The starting design, a 78-residue minibinder, lay against the helices of the flagellar protein FliT from Bacillaceae. All structures and binding outcomes described here were computed, and none was measured in an assay.

Target sequence: MNVIENLDKVTTHLLALLDGPLPAEESRDAFLEEIDKALQIRDSLLQRLAPPFSETEMSLGKKVALASQQVTPKLEGFHKQLKQEWAHVQQSKKTAKAYGQAYSSPTADGMYYDKRN

Starting binder sequence: SKKNYIGLTPEQVAALENGEPPPPNPDLDALEKILEVYLAMLEEALRDLGPEDEEAIARTRALIRSTRARIAARRARQ

Structure prediction before any mutation:
Amino acid sequence: MNVIENLDKVTTHLLALLDGPLPAEESRDAFLEEIDKALQIRDSLLQRLAPPFSETEMSLGKKVALASQQVTPKLEGFHKQLKQEWAHVQQSKKTAKAYGQAYSSPTADGMYYDKRN
Amino acid sequence: SKKNYIGLTPEQVAALENGEPPPPNPDLDALEKILEVYLAMLEEALRDLGPEDEEAIARTRALIRSTRARIAARRARQ
Repeated sequence: MNVIENLDKVTTHLLALLDGPLPAEESRDAFLEEIDKALQIRDSLLQRLAPPFSETEMSLGKKVALASQQVTPKLEGFHKQLKQEWAHVQQSKKTAKAYGQAYSSPTADGMYYDKRN
Repeated sequence: SKKNYIGLTPEQVAALENGEPPPPNPDLDALEKILEVYLAMLEEALRDLGPEDEEAIARTRALIRSTRARIAARRARQ
């Protein structure tokens, strides 16, 4: 399989990952590792890309480039979602501290749950 | 050899066809920002664990170490 065909496959895989939701904490590390690996593979393939390109290679390359336009906005969406989750956890701790820790249970809003849960 | 062109637009592809340098790739910045927030959350989770949670402590420390390594590796590739 040539370099551009491999680029198409890894980009398709990456977008399939990004089309899903941000997973729960127990699956989150594996998810981020898959995205990291896909981006590293794409970087390696791009470094191997060298002219001249056939007409077929140019056409597939344009298809891959168009699909790739979706990657950054989807990553930025996950970044915003994770920041909101983090801010919500920090606010929940601030509220609990203000009430003198009247709560008997910790908040579960997207933070790592205690393993009991 | 060519520069890495992750996330190319049709305009970027056209620039490449004309022998022009494509614009920088923002995908790497976006992932790094995600990893930084994730790391902060992991560090907070570690602080919230008591000493009796030995398995959770060990696992959280491993996640922190791997996440820091991913951030460092990405910065080294600038």

Binder helix 3 supplied most of the interface. Its L31, I34, V37, Y38 and M41 covered a largely hydrophobic surface that included target L32, I35, L75, F78, L82 and W86. At either end, binder D27 and D48 formed salt bridges with target R42 and K93, respectively. From helix 4, R70 and R74 reached the target's acidic D29, E33 and D36. Each variant introduced binder substitutions into the working design, the best design up to that point.

N4K+I6L+D27I+R59Q left predicted binding about the same and was not kept. Binder I27 gave up the aspartate's salt bridge to target R42 and hydrogen bonds to T72, resting instead against L39 and V71. In the shifted pose, binder L6 met target F53 and M58, so added hydrophobic contact may have offset the polar losses.

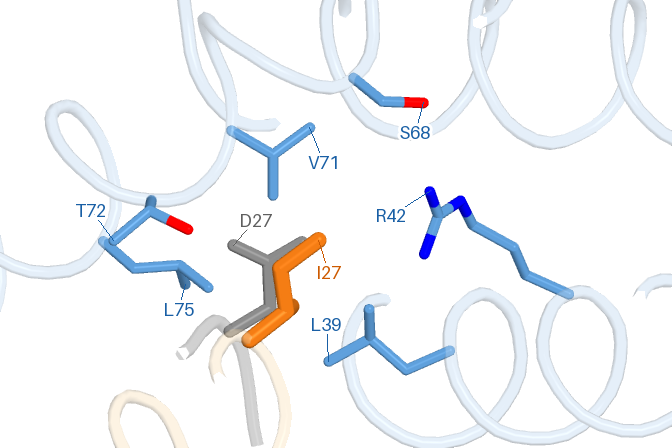
D27I is shown with the old side chain in gray, the new one in orange and target residues, including L39, R42, V71 and T72, in blue. Only one of the repeated predictions is pictured each time, with dashes for its possible hydrogen bonds; the description keeps to bonds found in a majority of the models.

Y5F+I34M+M41Y had a neutral predicted effect and was also set aside. The pose shifted, with binder M34 retaining target L75, F78 and H79 and adding L32 and L82. Binder Y41 stayed on target W86 and hydrogen-bonded to E25, but left L82 and E85. Both sites appeared to accept other bulky side chains.

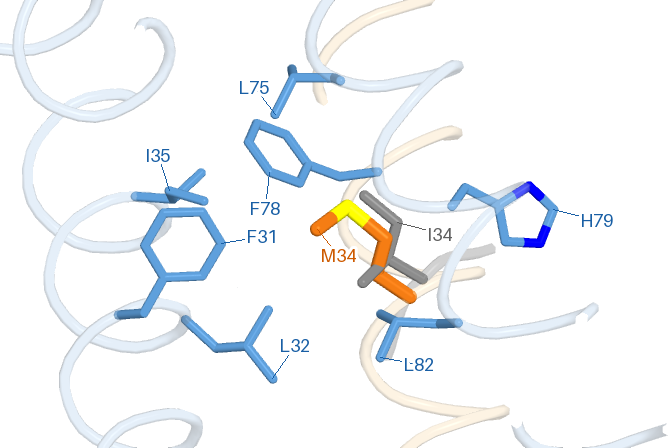
I34M is shown among target L32, L75, F78, H79 and L82.

With T67V, the modelled interaction became stronger, and this variant became the working design. Both side chains only grazed target D29 from helix 4, so direct contact did not explain the gain. Nearby, binder Y38 acquired a hydrogen bond to target D29, although binder R70 lost its salt bridge to target E33. The benefit may have been indirect.

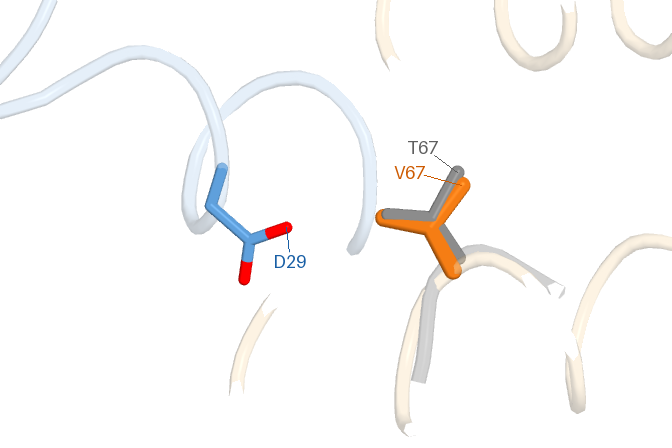
T67V is shown beside target D29.

K3Y+N18S+P24T+A45G was predicted to bind more tightly and was carried forward. None of the new residues touched the target consistently, and binder I6 lost contact with target F53. The contacts offered no explanation, and no single substitution could be credited.

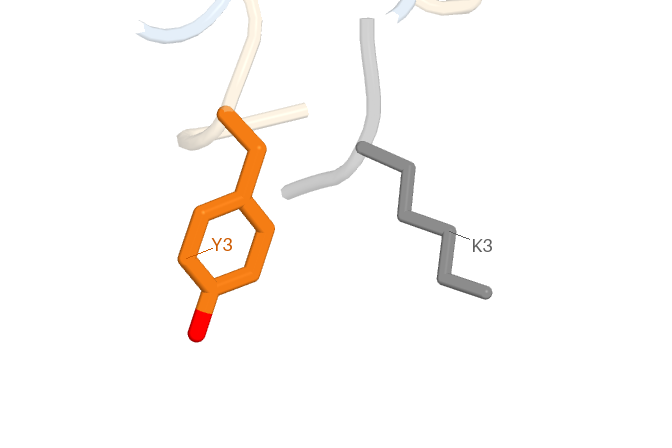
K3Y is shown with the old binder overlaid on the new pose and no target residue near enough to draw.

G7E+D27W+I34N+R74T made the modelled interaction much weaker and was discarded. As the pose shifted, binder W27 lay against target L46, V64 and A65, away from the aspartate's partners R42 and T72. Polar N34 lost the isoleucine's contacts with target L32, F78 and H79, and the short T74 no longer reached target D36. Disturbing several anchors together probably accounted for the large loss.

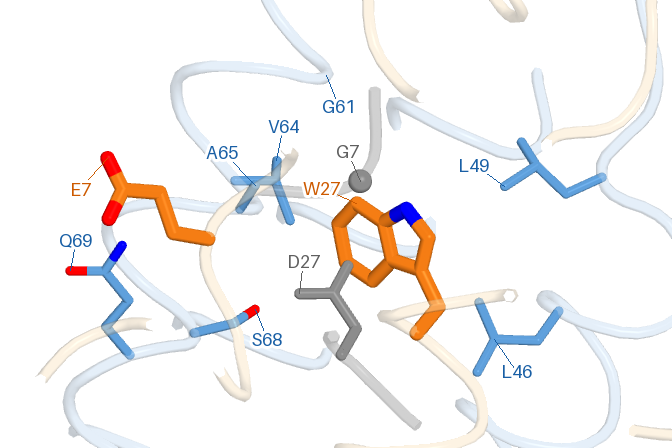
D27W and G7E are shown near target L46, V64, A65 and S68, with the old binder overlaid on the new pose.

The predicted effect of P26Q+D27G+R70K was strongly negative, and the working design stood. Binder K70 preserved the salt bridge to target D29, which pointed to the start of helix 3 as the likelier cause. There, G27 lost the bonds to target R42 and T72, and the pose shifted. Removing a proline while adding a glycine may also have loosened that turn.

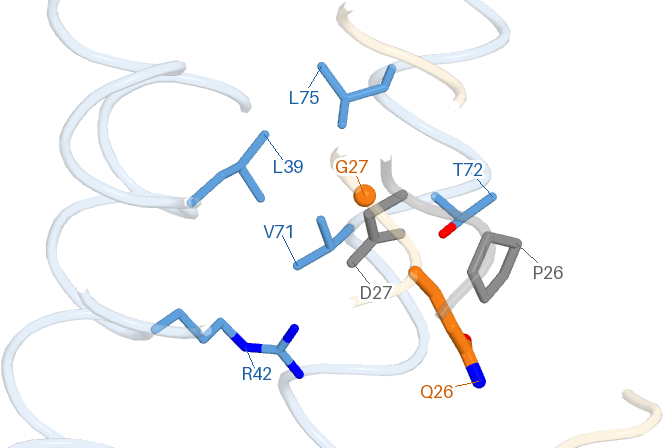
D27G and P26Q are shown with target L39, R42, V71, T72 and L75.

K2P+L35E+E44S strengthened the modelled interaction and became the working design. Where binder K2 had lacked a stable partner, the nonpolar proline ring settled against target F53 and M58, and neighbouring Y3 hydrogen-bonded to the backbone of target L49. Binder S44 stayed against target W86 and replaced the salt bridge to K93 with a hydrogen bond, while binder E35 largely withdrew from target L32. The new helix 1 contacts were a plausible source of the gain, but the substitutions were not tested separately.

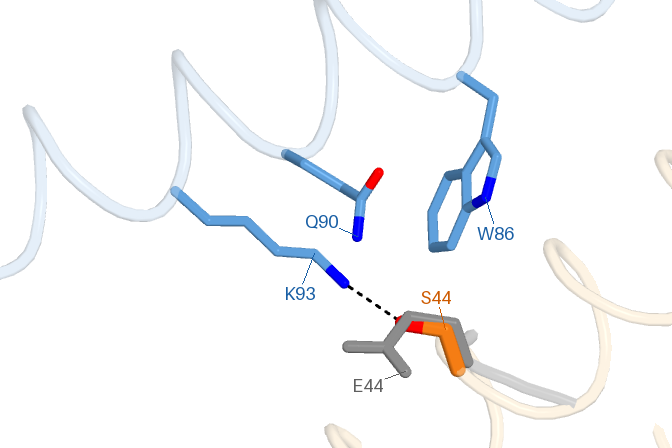
E44S is shown with target W86, Q90 and K93.

D27N+K33M+D48L was predicted to bind more weakly and was dropped. Binder N27 kept the hydrogen bonds to target T72 but, being uncharged, lost the salt bridge to R42. Binder L48 likewise lost target K93, whereas M33 still lay against target H79. The missing charge pairs were the likeliest cause.

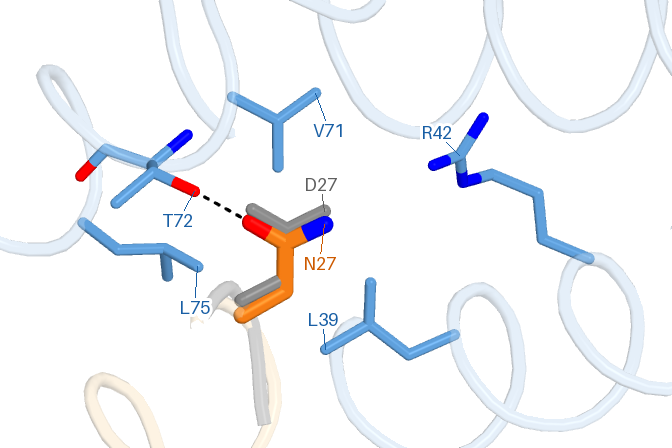
D27N is shown with target L39, R42, V71, T72 and L75.

P26R alone had a large negative predicted effect and was rejected. The proline had only brushed target T72, yet with arginine, which found no lasting partner, the binder adopted a different pose. This suggested that proline mattered for shaping the start of helix 3 more than for direct contact.

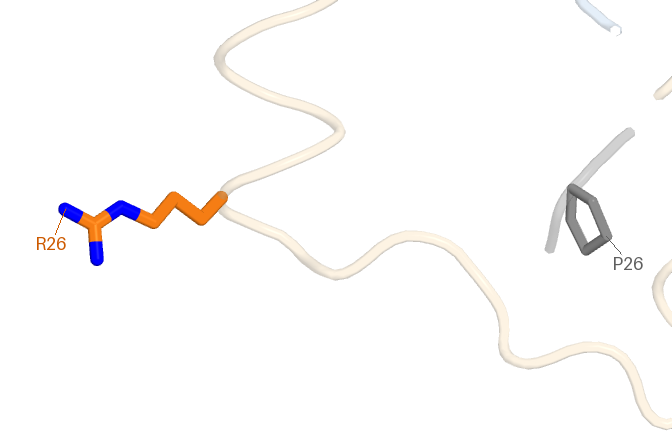
P26R is shown with the old binder overlaid on the new pose and no target residue within drawing range.

Predicted binding was essentially unchanged by P2V, so proline stayed. Valine covered the same target residues, F53 and M58, suggesting that either compact nonpolar side chain suited this patch.

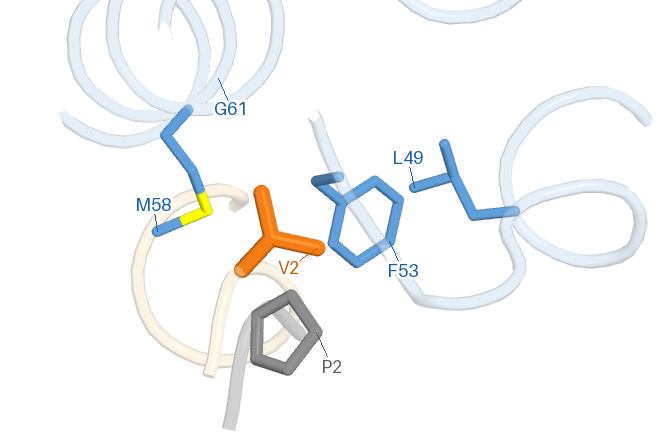
P2V is shown with target L49, F53, M58 and G61.

A30G made little difference to the modelled interaction and was not adopted. Removing the methyl group ended this position's contact with target L75, and binder Y3 left target L49, while binder I6 gained target M58. The lost contacts appeared dispensable or replaceable.

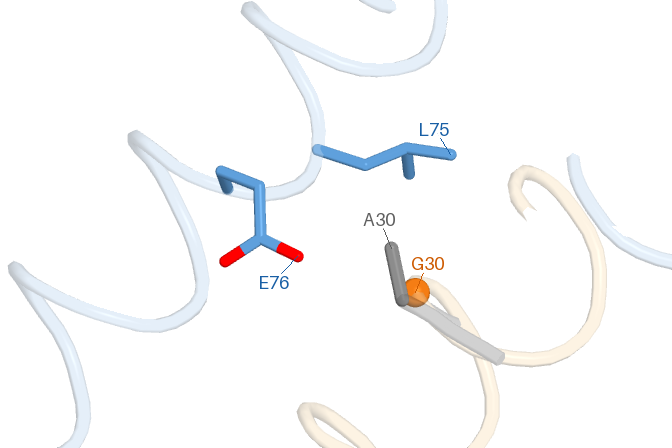
A30G is shown beside target L75 and E76.

With D48F, the modelled interaction became weaker, and aspartate was retained. The phenyl ring only skimmed target Y112 and could not replace the salt bridge to target K93, which also lost its hydrogen bond to binder S44. This single substitution supported a role for negative charge at the end of helix 3.

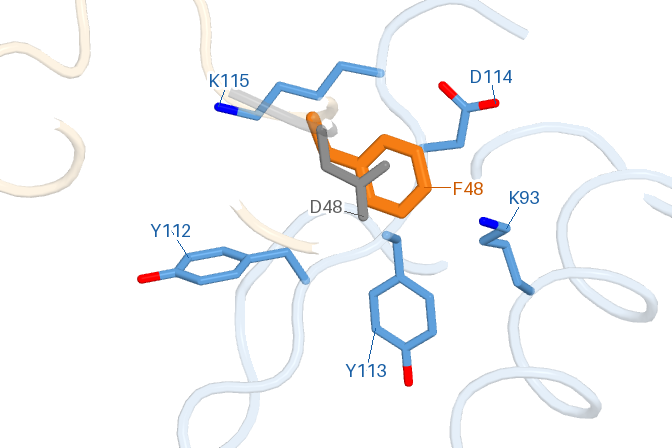
D48F is shown near target K93 and Y112.

P26D+D27L+R74K was predicted to bind far more weakly and was discarded. The binder could not be placed reliably, so new contacts could not be assigned. Losing P26 together with the bonds from binder D27 to target R42 and T72 was a plausible cause, although replacing R74, the partner of target D36, may have contributed.

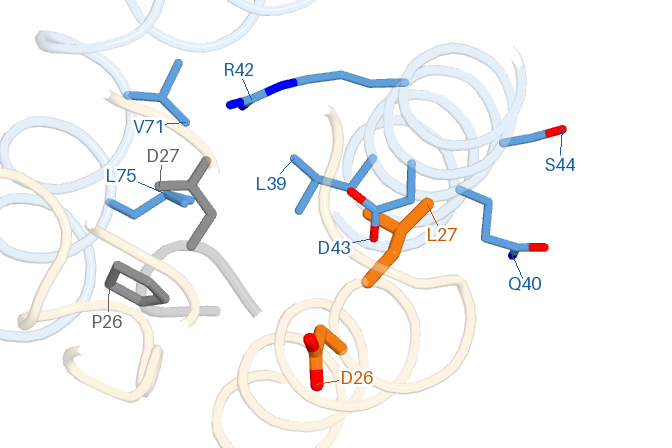
D27L and P26D are shown near target L39, R42 and D43, with the variant overlaid on the earlier design's pose.

A30R+K33I+E35F sharply weakened the modelled interaction and was not kept. Its pose was also too uncertain to interpret. In the working design, A30 and K33 lay against target L75 and H79, and E35 just reached target L32. Arginine may have been too large for the alanine's site, but this was not isolated.

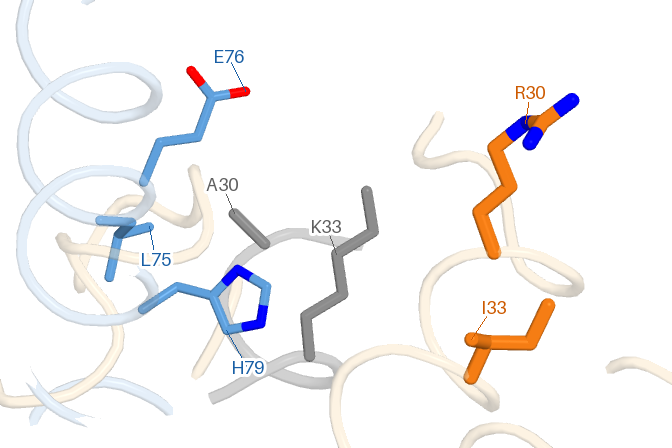
A30R and K33I are shown near target L75, E76 and H79, with the variant overlaid on the earlier design's pose.

For I6E+P26R+I34V+E35D, the predicted effect was strongly negative, and the working design remained. In a shifted pose, the smaller V34 held target L32 and L75 but lost F78 and H79, and charged E6 left target L46, L49 and G61. Because P26R had been very damaging alone, the cost of the other substitutions was unclear.

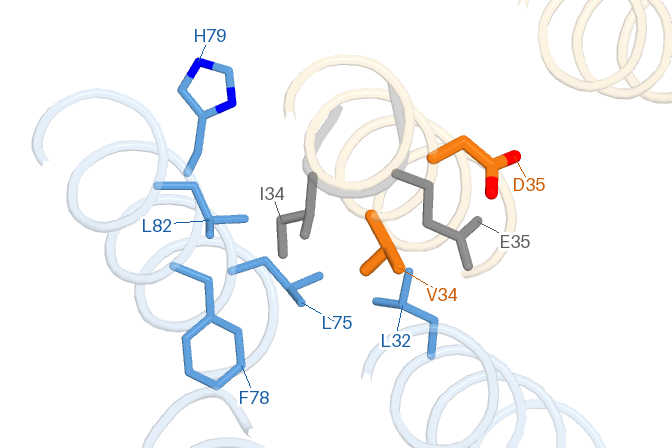
I34V and E35D are shown with target L32, L75, F78, H79 and L82.

Y3R+N25Q+L28S+D48S gave weaker predicted binding and was set aside. The binder took a different pose, in which R3 and S28 lacked their predecessors' contacts with target L49 and L39. Binder S48 touched target W86 instead of pairing with K93, consistent with the earlier losses on replacing D48.

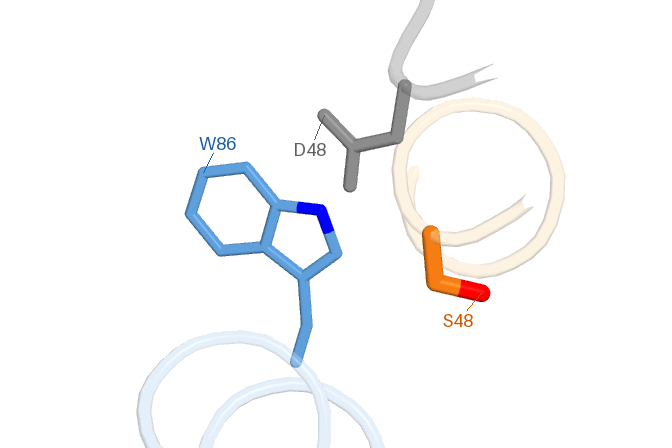
D48S is shown beside target W86, with the old binder overlaid on the new pose.

I6E+N25Q+R59E+L63A left the modelled interaction about as strong as before and was not carried forward. Binder E6 again lost the hydrophobic patch around target L46 and L49, and A63 scarcely reached target D29. The shifted pose brought binder P21 onto target L46 and binder L31 onto target L39, which may have compensated.

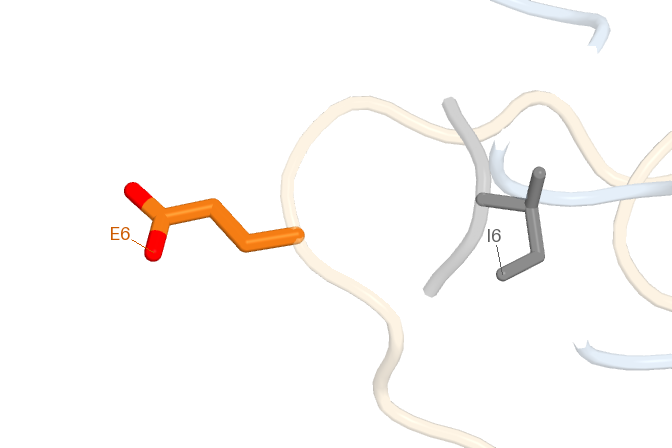
I6E is shown with the old binder overlaid on the new pose and no target residue close enough to include.

N25H+P26T+V67R had a negative predicted effect and was rejected. Binder R67 formed new salt bridges with target D29 and E33, but binder S66 and R70 lost their bonds to D29, with R70 pairing with E33 instead. The added arginine may have competed for an acid that was already engaged, and replacing P26 may have carried its own cost.

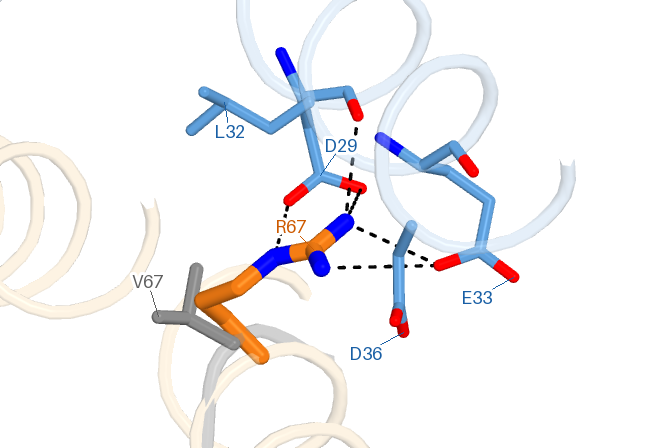
V67R is shown with target D29, L32, E33 and D36.

The best design overall carried K2P+K3Y+N18S+P24T+L35E+E44S+A45G+T67V. It was predicted to bind far more tightly than the starting design, and its interface was modelled with confidence.

Final binder sequence: SPYNYIGLTPEQVAALESGEPPPTNPDLDALEKIEEVYLAMLESGLRDLGPEDEEAIARTRALIRSVRARIAARRARQ

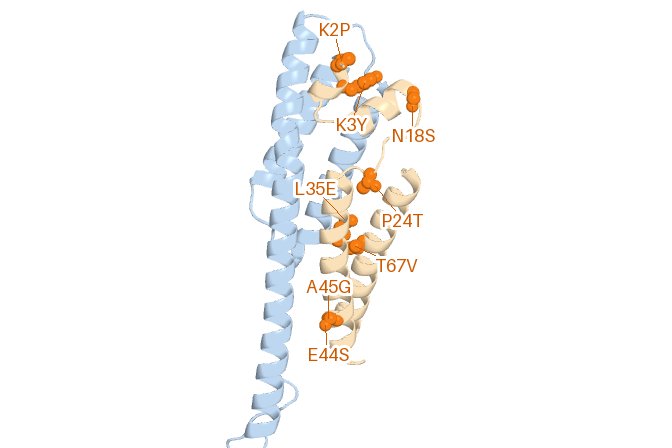
The final complex is shown with the target in pale blue, the binder in pale orange and side chains that differ from the start as orange spheres.

Overall, the predictions favored a binder helix presenting large hydrophobic or aromatic side chains at L31, I34, V37, Y38 and M41 to the target surface around L32, L75, F78, L82 and W86. They favored acids at both ends, with binder D48 facing target K93 and binder D27 facing target R42 and T72, although isoleucine at position 27 was tolerated in one combination. On helix 4, basic R70, R74 and R77 complemented target D29 and D36, and valine was preferred to threonine at position 67. Nonpolar residues at binder positions 2 and 6 extended the interface to target L46, L49, F53 and M58, though these contacts seemed more exchangeable. The predictions argued against replacing binder P26 or D48, since every variant that did so fared worse, and more tentatively against a smaller or polar residue at position 34 or an arginine at position 30 or 67.